# Editing a nanobody against a lettuce response regulatory domain

An arginine on one of the target's helices was the most distinctive residue of this site, with three acidic side chains of the starting nanobody gathered around it. The target was a response regulatory domain-containing protein from Lactuca, possibly just one domain of the full protein.

Target sequence: MTRLRAVVVDDQRGQLMYASRMLRTSSFEVIAAVESGEAALDFLGLTGENDVKVDVDLILTDHDMTGISGYELLLELKKSELSNVPVVILSADANEERVKKCMDGGALMFLEKPLQAKDVANVYNAIVE

Starting nanobody: QVQLQESGGGLVQAGGSLRLSCKASGIILSLILTTWYRQAPGKERELVALIDPKGETETVDSVKGRFTISRDNVQNTVYLEMNNLKPEDTAVYYCNAADFEELENYWGQGTQVTVSS

Backbone model:
Amino acid sequence: MTRLRAVVVDDQRGQLMYASRMLRTSSFEVIAAVESGEAALDFLGLTGENDVKVDVDLILTDHDMTGISGYELLLELKKSELSNVPVVILSADANEERVKKCMDGGALMFLEKPLQAKDVANVYNAIVE
Amino acid sequence: QVQLQESGGGLVQAGGSLRLSCKASGIILSLILTTWYRQAPGKERELVALIDPKGETETVDSVKGRFTISRDNVQNTVYLEMNNLKPEDTAVYYCNAADFEELENYWGQGTQVTVSS
């Protein structure tokens, strides 16, 4: 099984820690775990300050963050060179309007916290198929 | 059948200590990610600590230095050692086992911890 390269974004350290460990324990390599959407854009070379290309297979982001939200991060990614990189939104609040908005914005999936073993498998399979 | 049984909860005064146990049958905890969560009334379940198959551990900032997670592979049991307990630690504590082979998350029934001032 090929390990995929993931960036995890969540402004709460405990949530970031758990999601990262779930991915690493299964089928992903977590190449960055960052605490803001802005830090994610910087790591990915999308802020103009860092021109290093980063190979990434998944961006897993919380929705409700200080600064830019997971939705806003999704939209920025879809306007960028990384528009084909899957983005998965992970949220404690999965109301229908929010889910539809994120899916219409191009998210691969919208998942409800806490991240489960089957969620990780579903994300992996959606990327490699 | 997979079962997780938490034990070791109870009533303790602030500053006291408890050790929680999560004993598993039907799965091998040294092969999976085991997590302690807690839930106070009217609040969402929150992560407390985790231990992965390699034995690497993490604890959340609010309990760092006070709580320690560990695993006994022979007894197939994960522990949560809780020291210097505070009233805000009052909650039902749950263990969770994330099984990536069976694609299941298993939960125990929980054990109540009550810290009085």

All structures here were computer models, and every binding effect was predicted from them rather than measured. Numbering runs sequentially along each chain, with no antibody scheme.

That arginine, target Arg21, formed salt bridges with Asp52, Glu56 and Glu58 in the binder's CDR2. Binder framework residues lay against target Gly14 and Tyr18, while CDR3 covered Met22, Thr25, Ser26 and part of the stretch from Gln116 to Ala121. Each variant was built on, and compared with, the best design so far, which I call the template.

## 1. Leu33Asn/Thr35Asn

For variant Leu33Asn/Thr35Asn, predicted target affinity was far lower than the template's. In CDR1, Leu33 had rested against target Arg21 and Met22, and Thr35 against Tyr18. With two asparagines, the complex could not be modelled reliably. Polar amides probably made poor partners for this largely hydrophobic surface, though neither edit was tested alone.

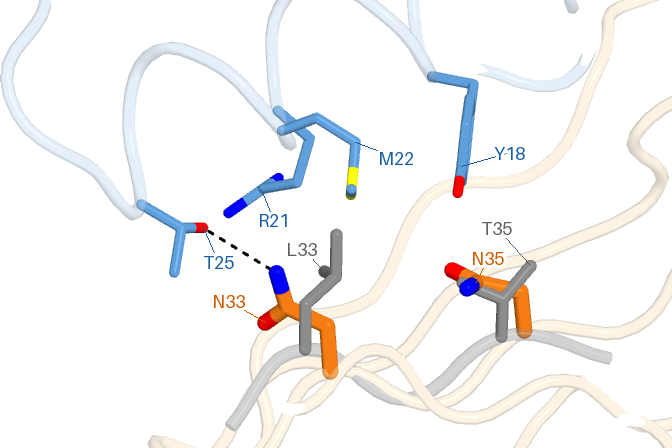
Leu33Asn/Thr35Asn near target Tyr18, Arg21, Met22 and Thr25, with old side chains in gray, new ones in orange and target residues in blue. Only one of the repeated predictions is pictured each time, with dashes for its possible hydrogen bonds; the text goes by what most predictions agree on, which may be fewer bonds.

## 2. Asn105Ser

Asn105Ser sharply weakened predicted binding. Asn105, in CDR3, touched target Gln116 and hydrogen-bonded to the backbone of Ala117. Serine did both as well, so the contacts did not explain the loss. The smaller side chain may have filled the space less well.

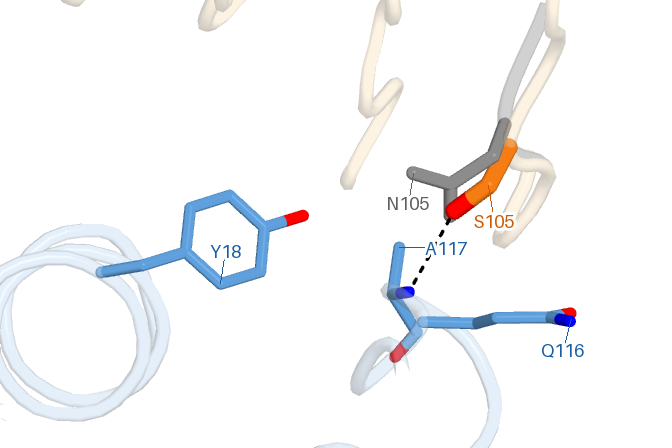
Asn105Ser with target Tyr18, Gln116 and Ala117.

## 3. Asp99Ala

Here's my read on Asp99Ala: a loss in predicted affinity. This CDR3 position only grazed target Ala117, before and after the edit, but binder Leu103 lost its contact with target Ala121. I suspect the aspartate helped shape the loop and so positioned its neighbours.

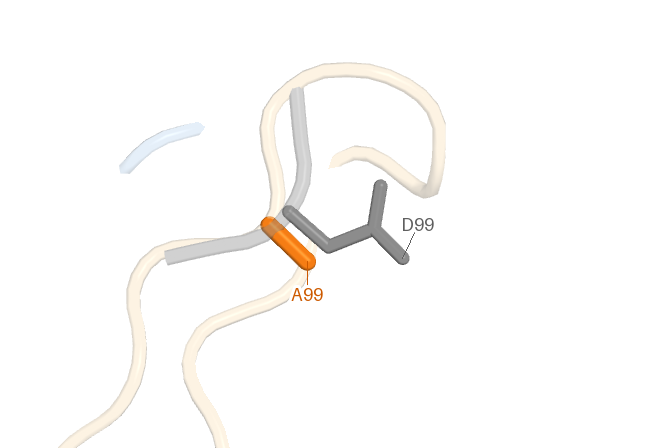
Asp99Ala, with no target residue close enough to be drawn.

## 4. Phe100Met

After Phe100Met, the binder showed a loss in computed affinity relative to the template. Phe100 sat in CDR3 among target Met22, Thr25, Ser26, Ala117 and Val120. Methionine kept these contacts except for Ser26, and binder Leu33 picked up target Tyr18. A flexible chain probably filled this mostly nonpolar pocket less completely than a flat, rigid ring.

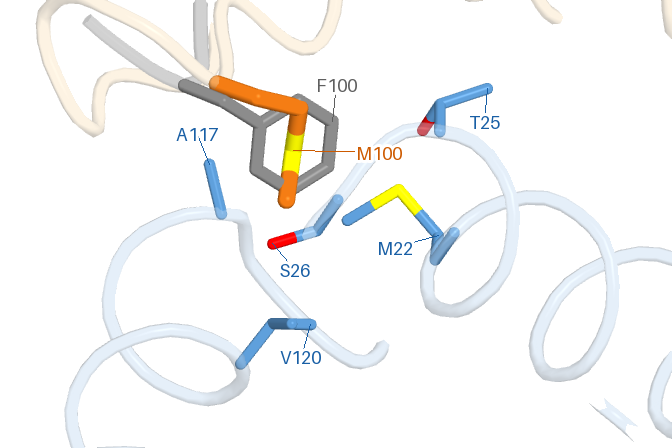
Phe100Met among target Met22, Thr25, Ser26, Ala117 and Val120.

## 5. Pro53Gly/Asn105Ser

Following Pro53Gly/Asn105Ser, the binder was predicted to bind much more weakly. Pro53, in CDR2, had leaned on target Thr25, whereas glycine made no lasting contact. Ser105 again kept the asparagine's contacts, and binder Trp107 gained one with target Pro114. Glycine may have loosened CDR2, but Asn105Ser had been very costly alone, so glycine's share could not be judged.

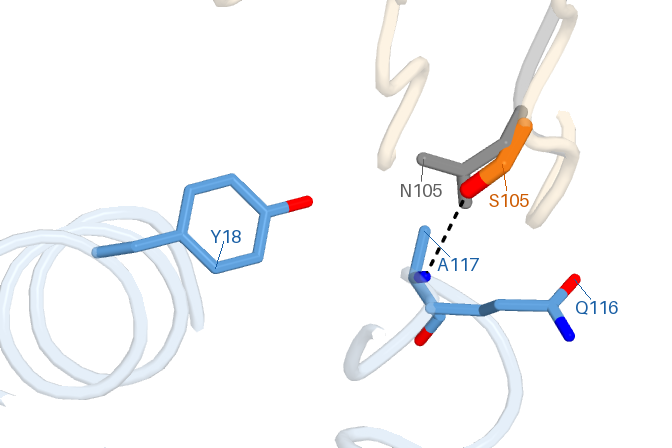
The Asn105Ser edit of this pair, with target Tyr18, Gln116 and Ala117.

## 6. Glu58Arg

Variant Glu58Arg had far lower predicted affinity than the template. Glu58 had lain against target Met17 and Arg21 and formed a salt bridge with the latter. The variant gave no trustworthy bound structure. The likely reason was that reversing the charge both removed the bridge and set two arginines against each other.

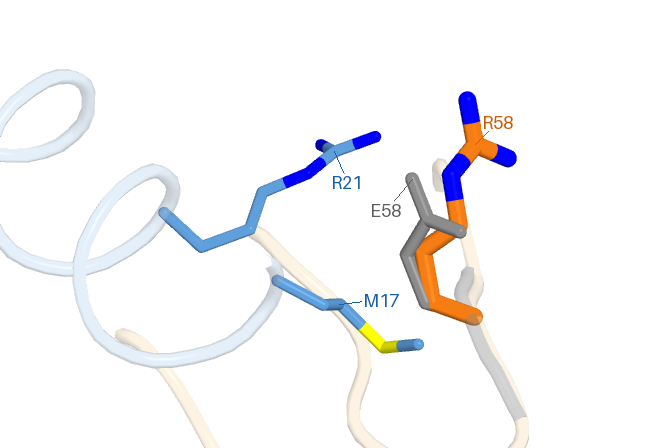
Glu58Arg laid onto the template's pose, beside target Met17 and Arg21.

## 7. Leu50Met/Glu58Asp

Leu50Met/Glu58Asp improved predicted binding. In CDR2, Leu50 had touched only target Arg21, while the longer, more flexible methionine also reached Met17 and Tyr18. Asp58 stopped packing against Arg21 but kept the salt bridge and the Met17 contact, and binder Asp52 now packed against Arg21 too.

The pair appeared to broaden hydrophobic coverage while preserving the charge pairing, though I could not credit either edit separately. Both were carried into the new template.

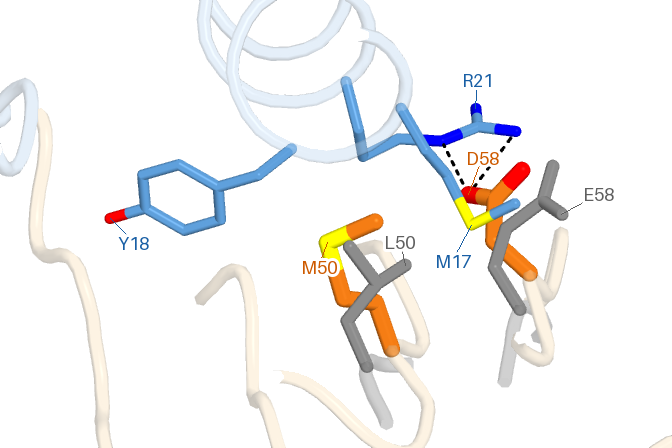
Leu50Met/Glu58Asp against target Met17, Tyr18 and Arg21.

## 8. Ala98Val

My read on Ala98Val was a gain in computed affinity. Both residues at this CDR3 position touched target Met22, and valine's extra methyl groups probably made a snugger fit against that nonpolar side chain. Nearby, binder Leu103 gained a contact with target Ala117, while binder Asn105 lost both its Gln116 contact and its hydrogen bond to Ala117. Val98 joined the template.

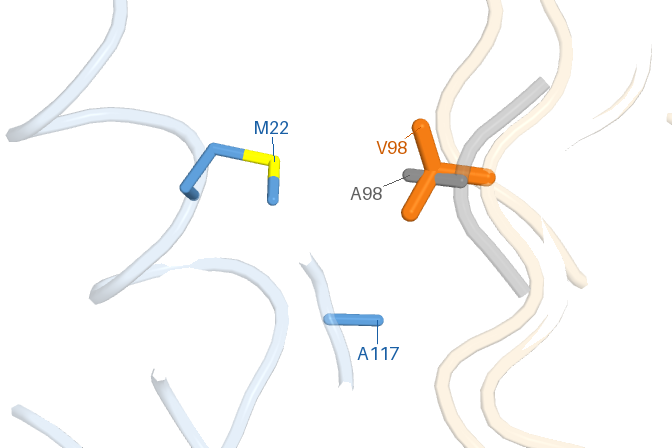
Ala98Val beside target Met22 and Ala117.

## 9. Glu56Lys

After Glu56Lys, predicted affinity fell far below the template's. Glu56 had formed a salt bridge with target Arg21, which the lysine hardly reached. In CDR3, Asn105 regained its hydrogen bond to target Ala117, and Leu103 lost its contact there. As at position 58, a positive charge near Arg21 was the probable trouble.

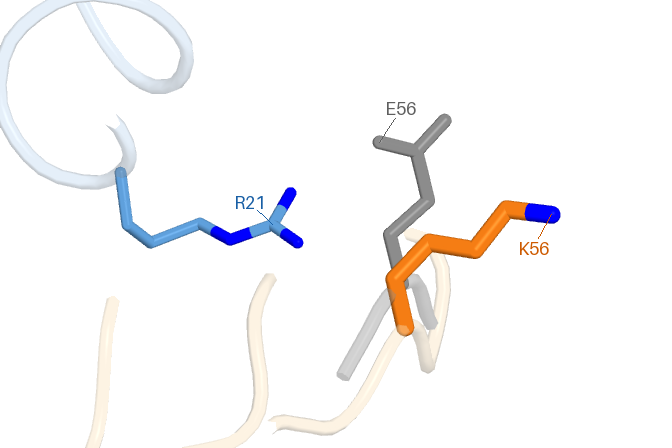
Glu56Lys next to target Arg21.

## 10. Lys54Ile

Following Lys54Ile, the modelled binder held the target more weakly. Neither residue at this CDR2 position made a consistent target contact, so the interface offered no explanation. A hydrophobic, beta-branched residue may simply have suited the loop less well than lysine.

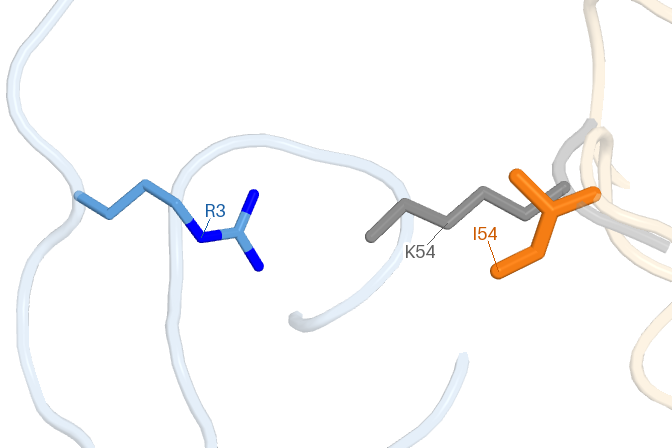
Lys54Ile with target Arg3.

## 11. Phe100Tyr

For variant Phe100Tyr, computed affinity was far lower than the template's. Tyrosine kept all of the phenylalanine's contacts and added a hydrogen bond to the backbone of target Met22. Binder Thr35 gained target Tyr18, and Asn105 recovered its bond to target Ala117 as Leu103 lost that residue.

The contacts alone would have suggested a gain. My inference is that burying a hydroxyl in a snug, mostly nonpolar pocket cost more than the hydrogen bond repaid.

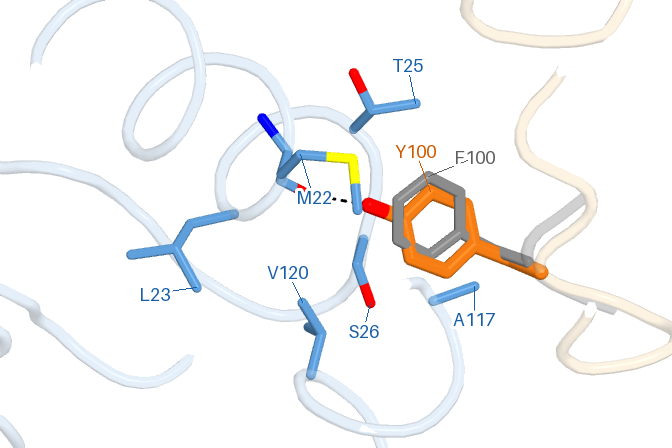
Phe100Tyr among target Met22, Leu23, Thr25, Ser26, Ala117 and Val120.

## 12. Pro53Lys

Pro53Lys greatly weakened predicted binding. Lysine lost the proline's contact with target Thr25, and binder Glu56 lost its salt bridge to Arg21. Further away, Leu103 left target Ala117, Thr35 gained target Tyr18, and Asn105 recovered both earlier contacts. Proline probably helped hold CDR2 in shape, and lysine also brought a positive charge into the loop facing Arg21.

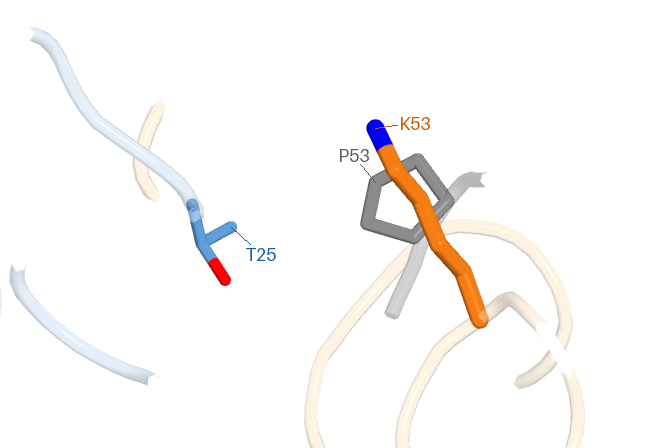
Pro53Lys beside target Thr25.

## 13. Asn105His

I read Asn105His as a gain in predicted affinity. Since Ala98Val, Asn105 had made no stable contact in the template. Histidine packed against target Gln116 and restored the hydrogen bond to the Ala117 backbone. Serine had made the same contacts on an earlier template and fared poorly, so the ring's size and reach probably mattered along with the bond. His105 was carried forward.

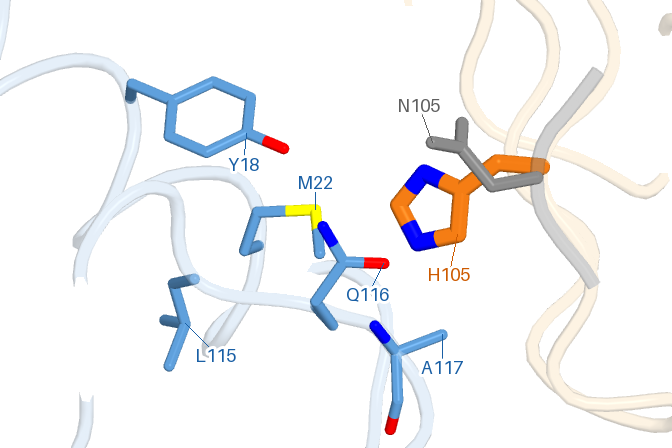
Asn105His with target Tyr18, Met22, Leu115, Gln116 and Ala117.

## 14. Val98Pro

After Val98Pro, the binder showed a large loss in computed affinity. Val98 had packed against target Met22, and with proline no dependable complex emerged. Alanine and valine had both been accommodated here, which pointed to the backbone more than to size. Proline lacks an amide hydrogen and restricts the chain, so it may have distorted the base of CDR3.

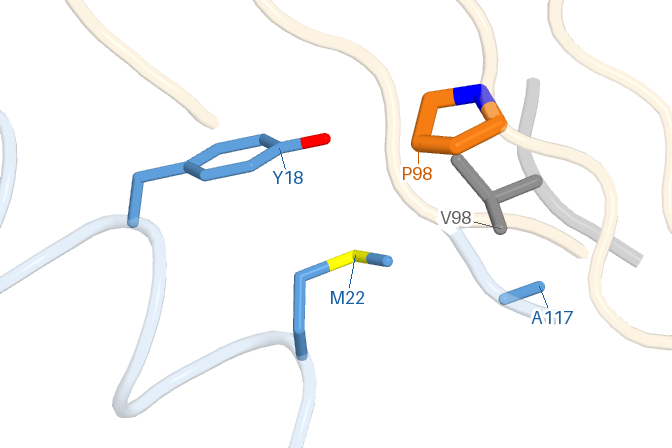
Val98Pro near target Tyr18, Met22 and Ala117.

## 15. Phe100Trp

Following Phe100Trp, the binder was expected to bind more weakly. Tryptophan kept the phenylalanine's partners and added a hydrogen bond to the backbone of target Thr25. Binder Leu33 also gained target Thr25, and His105 gained target Met22. These additions did not account for a loss, but the larger ring, with its polar NH, may have strained the fit.

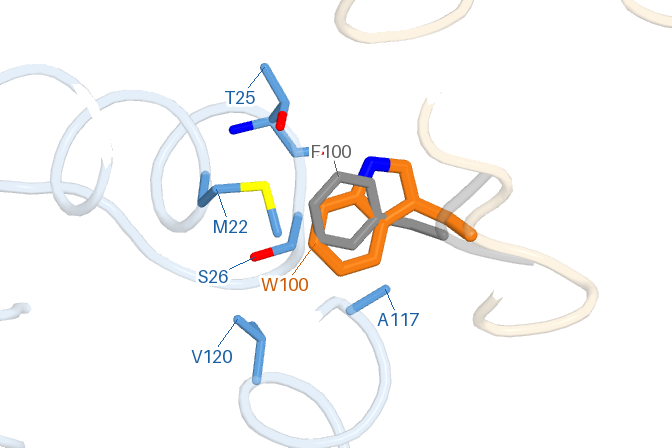
Phe100Trp among target Met22, Thr25, Ser26, Ala117 and Val120.

## 16. Phe100Tyr with His105 present

Variant Phe100Tyr, now on the His105 template, had lower predicted affinity, though the drop was smaller than before. Tyrosine again hydrogen-bonded to the backbone of target Met22, and this time it lost the Val120 contact. That was consistent with a pocket whose size and polarity suited an unsubstituted phenyl ring.

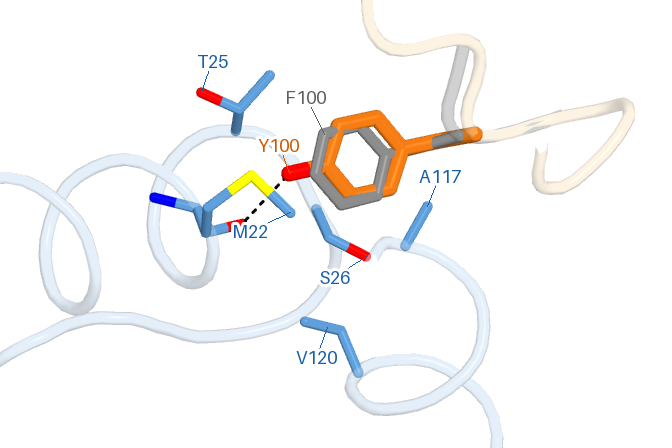
Phe100Tyr on the His105 template, with target Met22, Thr25, Ser26, Ala117 and Val120.

## 17. Asp52Asn

Asp52Asn severely weakened predicted binding. Asp52 had packed against target Arg21 and formed a salt bridge with it, and the asparagine variant could not be placed on the target with confidence. Asparagine has nearly the same shape without the charge, so this was good evidence that the negative charge itself mattered here.

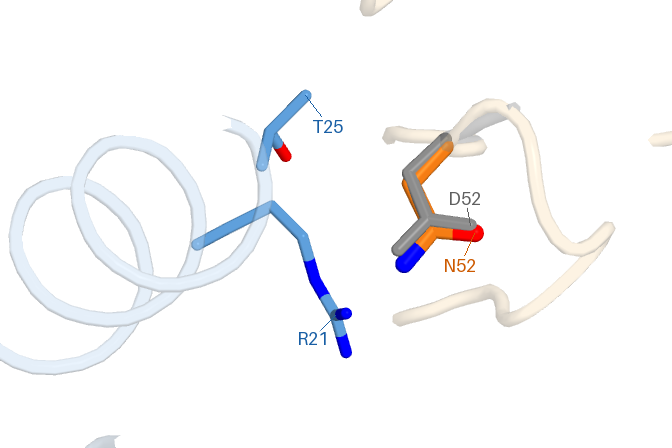
Asp52Asn laid onto the template's pose, near target Arg21 and Thr25.

## 18. Glu56Asp

My read on Glu56Asp was no real difference in predicted affinity, and the template stayed as it was. The shorter aspartate gave up the salt bridge and only brushed target Arg21. Since lysine here had been very costly, the sign of the charge seemed to matter more than a direct bridge.

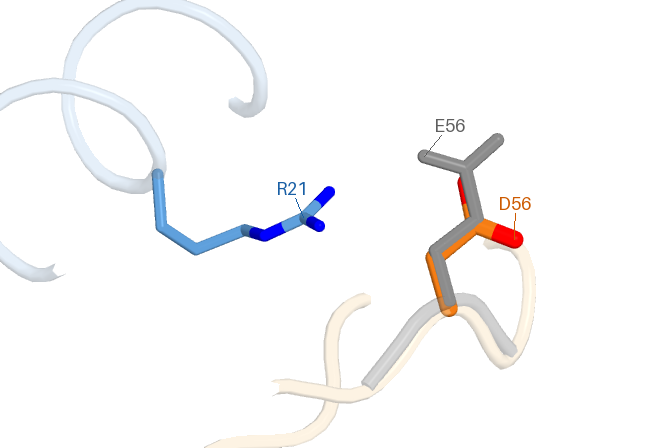
Glu56Asp next to target Arg21.

## The best design and what the target wants

The best design came from variant 13 and carried Leu50Met/Glu58Asp/Ala98Val/Asn105His. Its predicted binding was far better than the starting nanobody's, and its interface was modelled with confidence. That model also showed a salt bridge between the binder's framework Asp61 and target Arg13, which no edit tested.

Final nanobody: QVQLQESGGGLVQAGGSLRLSCKASGIILSLILTTWYRQAPGKERELVAMIDPKGETDTVDSVKGRFTISRDNVQNTVYLEMNNLKPEDTAVYYCNAVDFEELEHYWGQGTQVTVSS

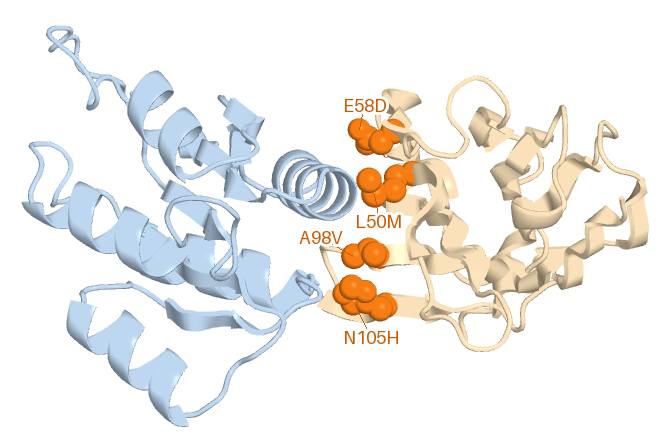
The whole final complex, with the target in pale blue, the binder in pale orange and the side chains that differ from the start as orange spheres.

Around target Arg21, the predictions favored an acidic CDR2: aspartate at binder position 52, either acid at 56, and aspartate at 58 together with Met50, which spanned target Met17, Tyr18 and Arg21. They also favored keeping Pro53 against target Thr25.

Around target Met22, they favored close nonpolar packing from binder Leu33, Val98 and Phe100, with phenylalanine ahead of methionine, tyrosine and tryptophan. Along target Gln116 to Ala121, the preferred design used Leu103 for packing and His105 for both packing and a backbone hydrogen bond.

The predictions argued against positive charges at binder positions 53, 56 and 58, neutralizing Asp52, paired asparagines at 33 and 35, proline at 98 and serine at 105. They also favored leaving Lys54 and Asp99 alone, although neither made much contact with the target. At position 100, a well-fitting hydrophobic ring was preferred even over side chains that added a hydrogen bond.